# Substitutions in a minibinder against an Enterococcus GNAT acetyltransferase

The binder covers an exposed β-strand on a GNAT family acetyltransferase from Enterococcus, together with the largely hydrophobic helical surfaces on either side of it.

Target sequence: MTIEVDPHPYRPDEYDRFLQKIQQGKAIMMIENLNVLGALIYYPVTTPEHTFWEFELFVRPEEQGKGIAKKLLKQLLCCAEEQHIAFIQLHVLGTNPRAIRLYEYMRFKRMEEKNGTLFLANQWVDDFTYQLRLLKGKREADS

Starting minibinder, 63 residues: SFRVKVKQLDDPDSKEVVIDVDGLLEEASKVKRAIFEIEPDSGNPSEENQKLLEKVFKKLFKK

This is the structural model for those sequences.
């Protein structure tokens, strides 16, 4: 599943962007036969109130719909719990309904006060922020 | 340097392996399907280690 990499579902390979960001060295990848099937890049964000993680997730188009994004995200959640991270966030475009369904299935909540728009490919596109609160011993206590 | 944790998905008895980025391609050639977690050992990675990671990723992201 291509998530947060390309606002247009028919855009070709966006892995060059991931390659540049993975050079920062914080990544979770699924590899099969020397090929990356999907990758997740995560990094800390610090505000006056909180330090939390944000992430970006990529799955090869031919490997989408096979549960790879879900497995990568589950691994990120385990890493975040081990490091006592209070919540994680992501940005997703409104033109990516598959990604939105995944995040909502994984119990992420849309942060309505943080929604925005971006101008991409000659159109305004919704830019949604989703958050999952992590508590010790559970991922999100309330729904 | 970078720390790399490898978790094989298709073998529940497999152990988690910890390697550095120098061994990443060799380890990836041994497994059918696995999750690789990459993070720096301390602070920001050196420029040399970043170039090594880029070289490794170029091989792994090729078609």
């Amino acid at each position: 599943m291509t998530i947060e990499v390309d606002p247009h579902p028919y855009r070709p390979d966006e892995y060059d962007r991931f390659l540049q960001k993975i050079q920062q060295g914080k990544a979770i990848m699924m590899i099969e036969n020397l090929n990356v099937l999907g990758a997740l890049i995560y990094y800390p964000v610090t505000t006056p109130e909180h330090t939390f993680w944000e992430f970006e997730l990529f799955v090869r188009p031919e490997e989408q719909g096979k549960g790879i994004a879900k497995k990568l995200l589950k691994q990120l959640l385990c890493c975040a719990e081990e490091q006592h991270i209070a919540f994680i966030q992501l940005h997703v475009l409104g033109t990516n309904p598959r990604a939105i369904r995944l995040y909502e299935y994984m119990r992420f909540k849309r942060m309505e006060e943080k929604n925005g728009t971006l101008f991409l490919a000659n159109q305004w596109v919704d830019d949604f922020t989703y958050q999952l609160r992590l508590l010790k011993g559970k991922r999100e206590a309330d729904s | 340097s970078f720390r790399v944790k490898v978790k094989q998905l298709d073998d529940p008895d497999s152990k988690e392996v910890v390697i550095d980025v120098d061994g990443l391609l060799e380890e990836a050639s041994k497994v059918k399907r696995a999750i690789f977690e990459i993070e720096p050992d301390s602070g920001n990675p050196s420029e040399e280690n970043q170039k090594l990671l880029e070289k490794v990723f170029k091989k792994l992201f090729k078609k």

All structures and changes in binding described here come from computed models of the interface, and none is measured.

In the starting design, Ala34, Phe36 and Ile38 of the binder's third strand form backbone hydrogen bonds with target Ile31, Met29 and Ala27. The binder's second helix lays Leu53, Phe57, Leu60 and Phe61 against the adjoining surface. Each mutant is compared with the baseline, the best design up to that point.

## The paired strand and the second helix

Arg33Trp/Phe61Leu is far inferior to the starting design by the score. In the third strand, tryptophan reaches target Lys71 and Leu72 but gives up the salt bridge to target Glu32. In the second helix, leucine touches target Tyr15 and Phe58 but loses Met29, Val36 and the backbone hydrogen bond to Arg60. Either substitution could be responsible.

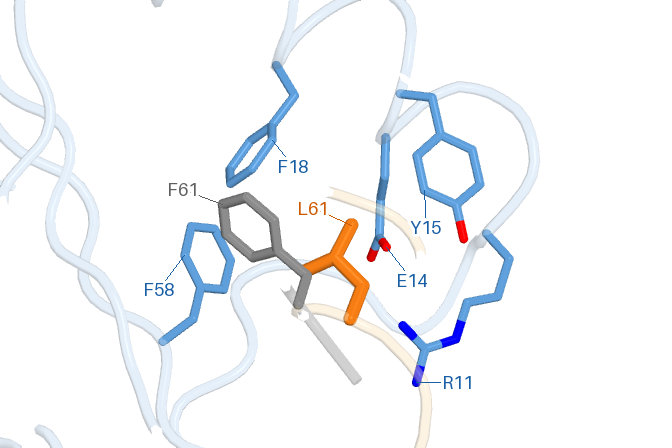
Phe61Leu near target Tyr15, Phe18 and Phe58, with the old binder laid onto the new pose; the old side chain is gray, the new one orange and target residues blue. Throughout, dashed lines are the polar contacts of just the one model drawn; the text follows the consensus of the predictions, so the two can differ.

Lys7Gln, in the first strand, leaves predicted binding about the same. The lysine only grazes target Gln75 and the glutamine has no steady partner, which suggests a peripheral position.

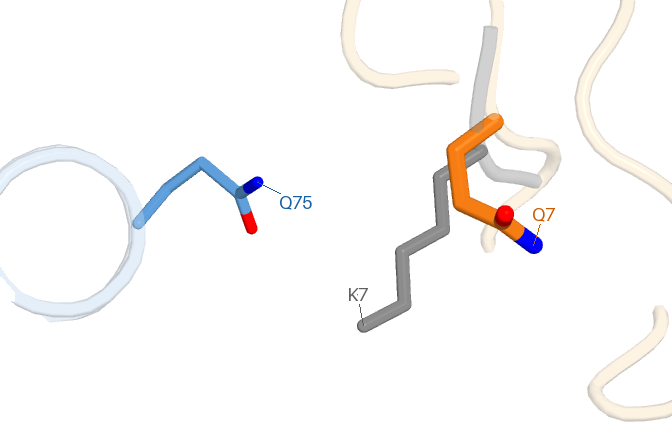
Lys7Gln beside target Gln75.

Glu39Leu/Glu54Asp is predicted to be harmless but brings no gain. Both glutamates lie at the margin of the interface. Leu39, in the third strand, now rests on target Lys26, while Asp54, in the second helix, hydrogen-bonds to target Tyr15 and touches Leu19. Added contacts evidently need not improve a design.

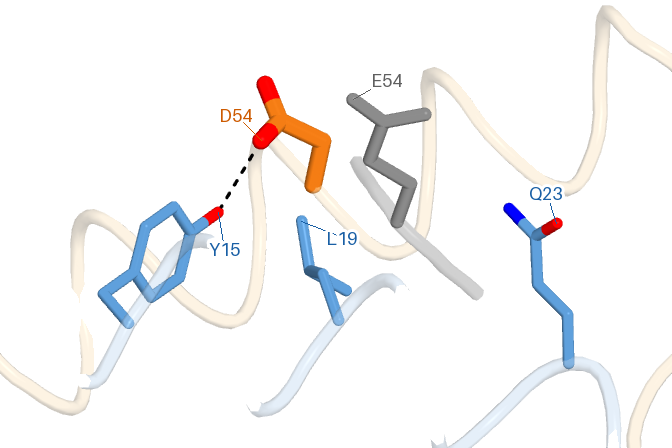
Glu54Asp with target Tyr15, Leu19 and Gln23.

The loop substitutions Lys32Tyr/Lys63Thr are level with the baseline by the score. Tyr32 keeps the backbone hydrogen bond to target Asn33 and adds packing on target Glu32 and Asn33. At the binder's C-terminus, threonine loses only a glancing contact with target Asn35.

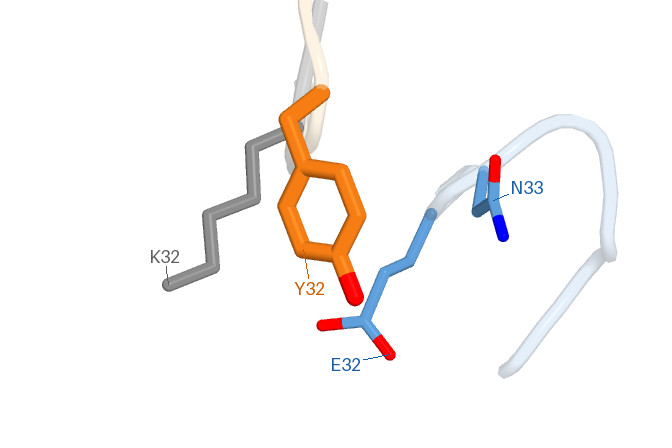
Lys32Tyr next to target Glu32 and Asn33.

Lys32Asp/Glu54Arg is predicted neither to stabilize nor to destabilize the complex. Asp32 loses the backbone bond to target Asn33 and puts a negative charge near target Glu32. Arg54 forms a salt bridge with target Asp16 and lies against Tyr15 and Leu19. The effects may cancel, or both may be small.

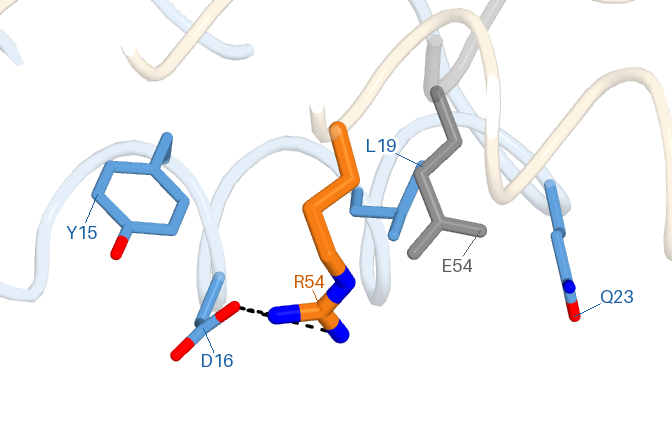
Glu54Arg with target Tyr15, Asp16 and Leu19.

With Gln50Met/Lys63Asn, predicted binding is stronger, and this mutant becomes the baseline. In the second helix, the flexible, nonpolar methionine packs against target Gln23, which the glutamine hardly reaches. Asn63 only brushes target Asn35 and Arg60. Better packing at position 50 is a plausible cause, although neither substitution is tested alone.

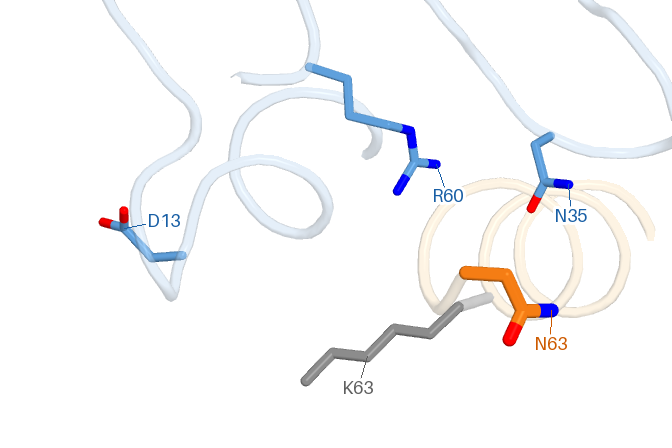
Lys63Asn near target Asp13, Asn35 and Arg60.

## The third strand, its approach loop and nearby helix positions

Phe36Tyr is predicted to stabilize the complex and is carried forward. Like phenylalanine, tyrosine at this central strand position pairs with the backbone of target Met29 and covers Ile31, so its own contacts do not explain the gain. Elsewhere, binder Leu9 moves from target Met30 to Ile28, Gln75 and Cys79, which may reflect a small change in how the binder sits.

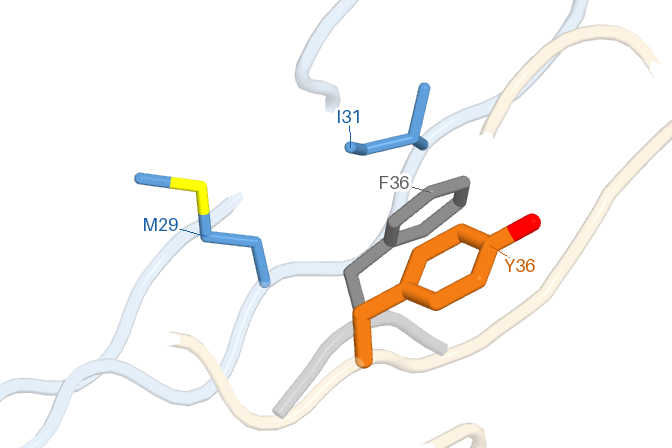
Phe36Tyr against target Met29 and Ile31.

Lys32Gly makes predicted binding much weaker. The loop loses its backbone bond to target Asn33 and only skims that region. Because the Asp32 mutant loses the same bond without a net penalty, a likelier explanation is that glycine makes the loop leading into the paired strand too flexible.

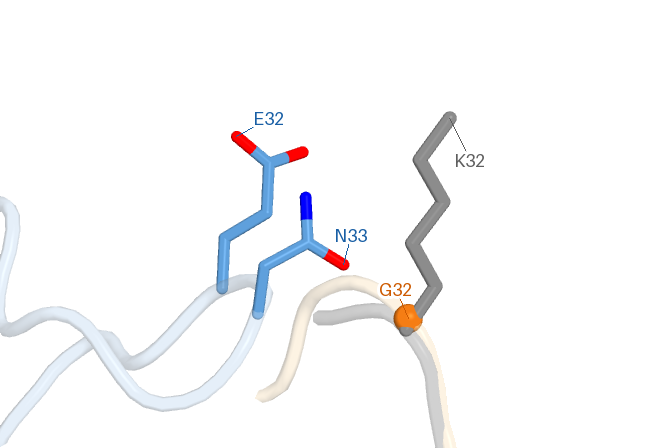
Lys32Gly beside target Glu32 and Asn33.

Pro40Tyr/Met50Thr is inferior by the score. Pro40, in the third strand, rests on target Ile22, whereas tyrosine meets Gln23 instead. The short threonine loses methionine's contacts with target Leu19 and Gln23. This fits a need for reach at position 50, but removing the rigid proline may also matter.

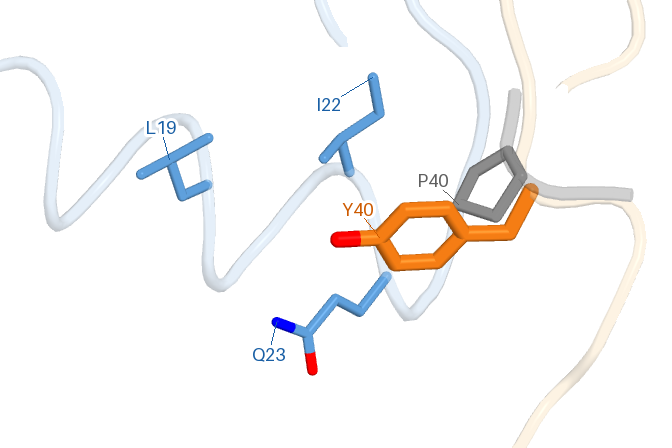
Pro40Tyr with target Leu19, Ile22 and Gln23.

Arg33Asn is predicted to be harmful. Arginine lies along target Met30 and Glu32 and forms a salt bridge with the latter, while the shorter, neutral asparagine scarcely reaches the target. Arginine's length and charge thus appear to outweigh its closeness to the positive target Lys71.

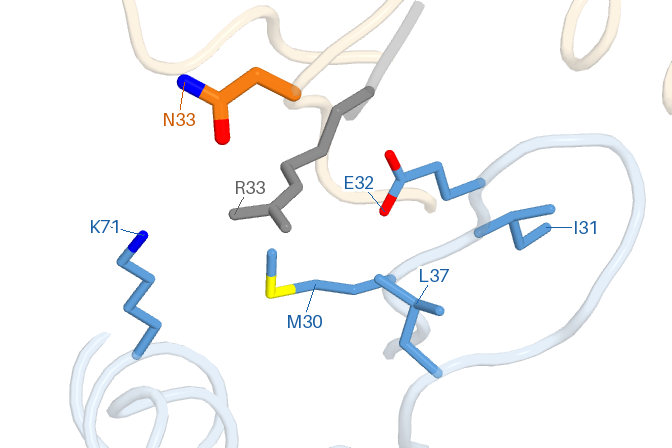
Arg33Asn among target Met30, Glu32 and Lys71.

## The binder's helices and the rim of the interface

Glu39Met/Phe61Pro is predicted to destabilize the complex severely. Met39 forfeits the salt bridge that Glu39 makes with target Lys26 in this baseline. Proline leaves the hydrophobic pocket of target Tyr15, Phe18, Met29, Val36 and Phe58, touching target Val59 and Pro61 as the binder shifts. The emptied pocket and proline's poor fit in a helix probably both contribute.

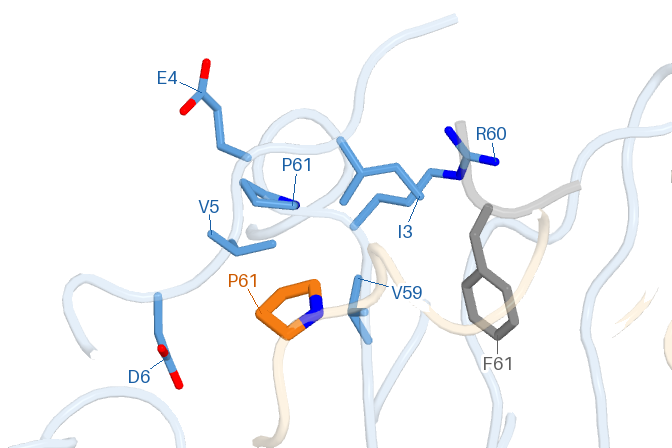
Phe61Pro near target Val59, Arg60 and Pro61, with the old binder laid onto the new pose.

Leu25Ser, in the first helix, is far inferior by the score, and the mutant cannot be placed on the target with confidence. The leucine has only a faint contact with target Leu34, too little to explain the loss. It may instead support the binder's own hydrophobic core, a role that suits a small polar serine poorly.

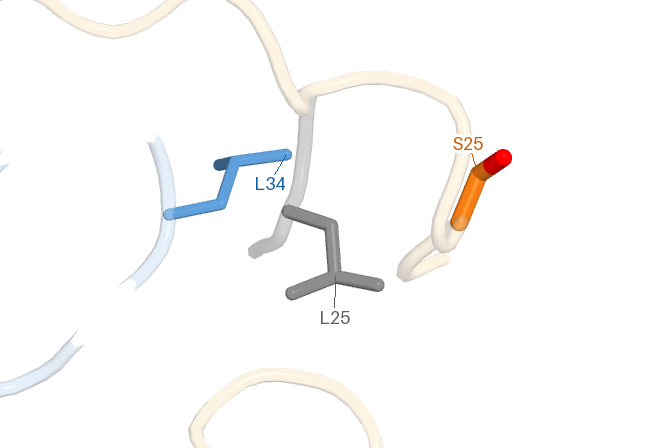
Leu25Ser near target Leu34, with the mutant laid onto the earlier design's pose.

Glu37Arg/Glu54Met is predicted to be helpful and becomes the baseline. In the third strand, Glu37 touches target Lys26 and hydrogen-bonds to Tyr42, whereas arginine extends to target Cys79. Met54 keeps the contact with target Leu19 and adds Gln20. Nearby, binder Lys58 gains a salt bridge to target Asp16, and binder Phe61 reaches Leu19. A better seated second helix may explain the gain, but the two substitutions cannot be separated.

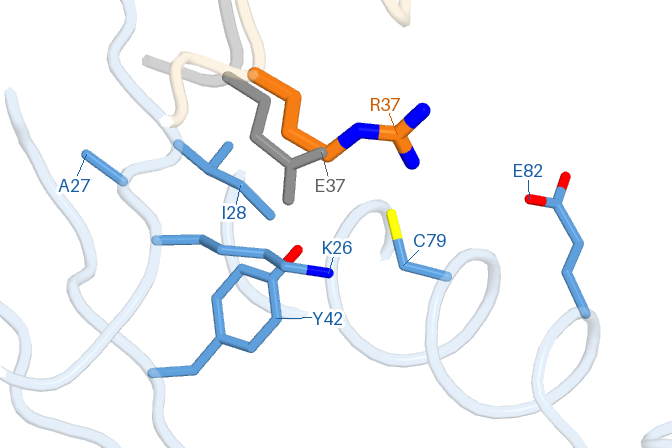
Glu37Arg with target Lys26, Tyr42, Cys79 and Glu82.

Predicted binding is far weaker for Met50Leu/Leu60Ile, both in the second helix. Leu50 keeps target Gln23 but loses Ile22. Ile60 touches target Val36, yet lacks leucine's backbone bond to that residue and its packing on target Ile31 and Leu34. Both substitutions preserve hydrophobicity, so shape is the likely problem, perhaps the β-branch of isoleucine near the helix end.

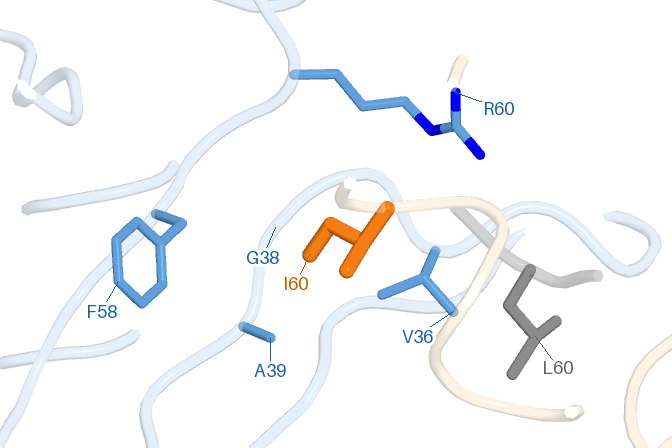
Leu60Ile near target Val36, Phe58 and Arg60, with the old binder laid onto the new pose.

Lys32Glu/Phe57Tyr makes no appreciable difference by the score and is not retained. The new glutamate sits near the like charge of target Glu32 but preserves the backbone bond to Asn33. In the second helix, Tyr57 keeps the ring's contacts with target Ile22 and Met29, trading Leu19 for a hydrogen bond to the backbone of target Gly25.

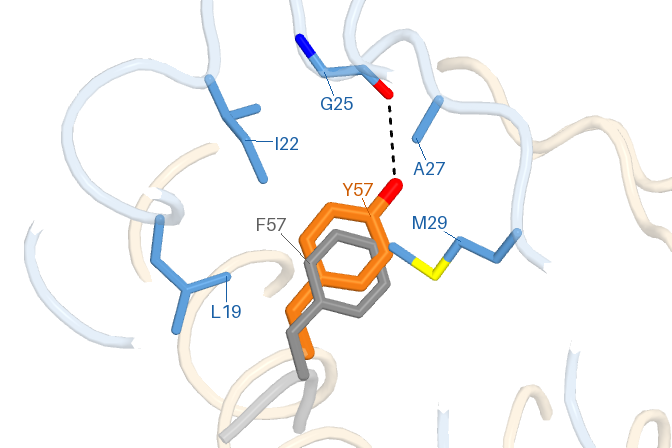
Phe57Tyr among target Leu19, Ile22, Gly25 and Met29.

## The pocket around target Tyr15 and Phe58

Leu9Trp/Phe61Met is predicted to be very harmful. The loop residue Leu9 lies on target Ile28, Gln75 and Cys79, while the bulkier tryptophan finds no lasting contact. Met61 keeps the backbone bond to target Arg60 but, of the pocket residues, touches only Val36. Hydrophobic packing is therefore lost at both sites.

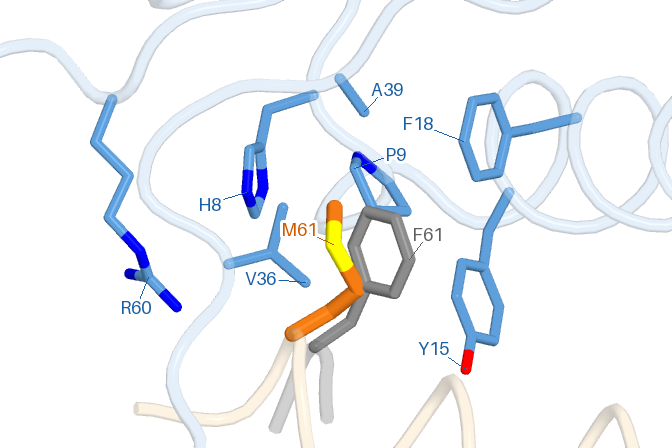
Phe61Met with target Tyr15, Phe18, Val36 and Arg60.

Arg33Met/Phe61Ser greatly weakens predicted binding. Methionine lies against target Met30 and Glu32 but cannot form arginine's salt bridge. Serine retains the backbone bond to target Arg60 and none of the pocket contacts, so that bond seems unable to make up for the lost side-chain interactions.

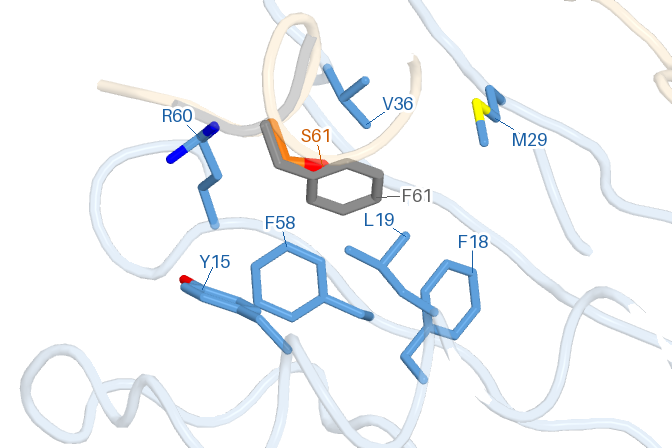
Phe61Ser with target Tyr15, Phe18, Met29, Val36 and Phe58.

By the score, Leu25Met/Phe61Ile is far inferior to the baseline. Met25, like leucine, only grazes target Leu34. Ile61 holds target Tyr15, Val36 and Phe58 but misses Phe18, Leu19 and Met29, suggesting that it fills only part of the space the ring occupies. An effect of Met25 on the binder's fold cannot be excluded.

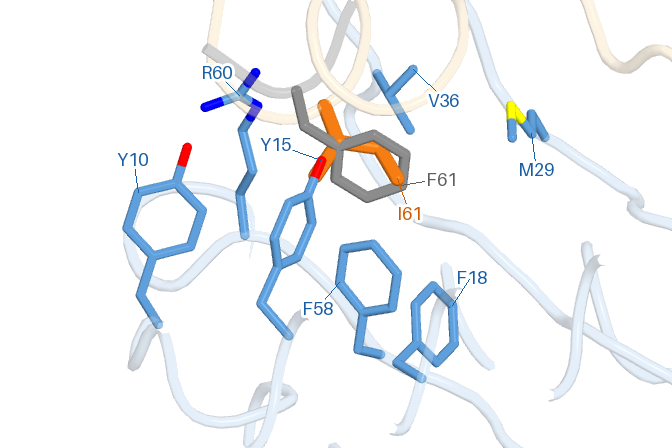
Phe61Ile with target Tyr15, Phe18, Met29 and Phe58.

## The interface as a whole

The best design carries Phe36Tyr/Glu37Arg/Gln50Met/Glu54Met/Lys63Asn. It is far superior to the starting design by the score, and its interface is predicted with confidence.

Final sequence: SFRVKVKQLDDPDSKEVVIDVDGLLEEASKVKRAIYRIEPDSGNPSEENMKLLMKVFKKLFKN

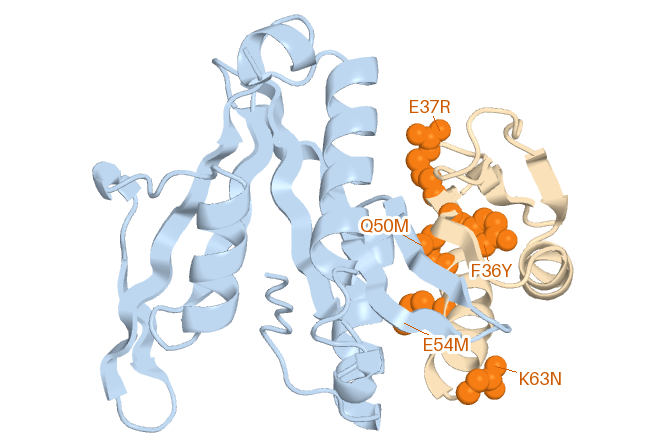
The final complex, with the target pale blue, the binder pale orange and the side chains that differ from the start as orange spheres.

The predictions favor a binder that pairs positions 34, 36 and 38 with the backbone of target Ile31, Met29 and Ala27. On this strand, tyrosine is preferred to phenylalanine at 36, and arginine at 33 supplies a salt bridge to target Glu32. Binder Leu9 and Arg37 cover the flank around target Cys79.

On the second helix, the predictions favor phenylalanine at 61 for the pocket around target Tyr15 and Phe58, leucine at 60 against target Ile31 and Leu34, and an aromatic ring at 57. Every mutant that replaces Phe61 fares much worse, although each also carries another substitution. Methionines at 50 and 54 appear to suit the target helix from Leu19 to Gln23, with the caveat that they enter alongside Asn63 and Arg37, respectively.

The changes to avoid, on these predictions, are smaller or nonaromatic residues at binder position 61, glycine at 32, asparagine at 33, serine at 25 and the pair Met50Leu/Leu60Ile. Position 7, and position 32 apart from glycine, appear more tolerant.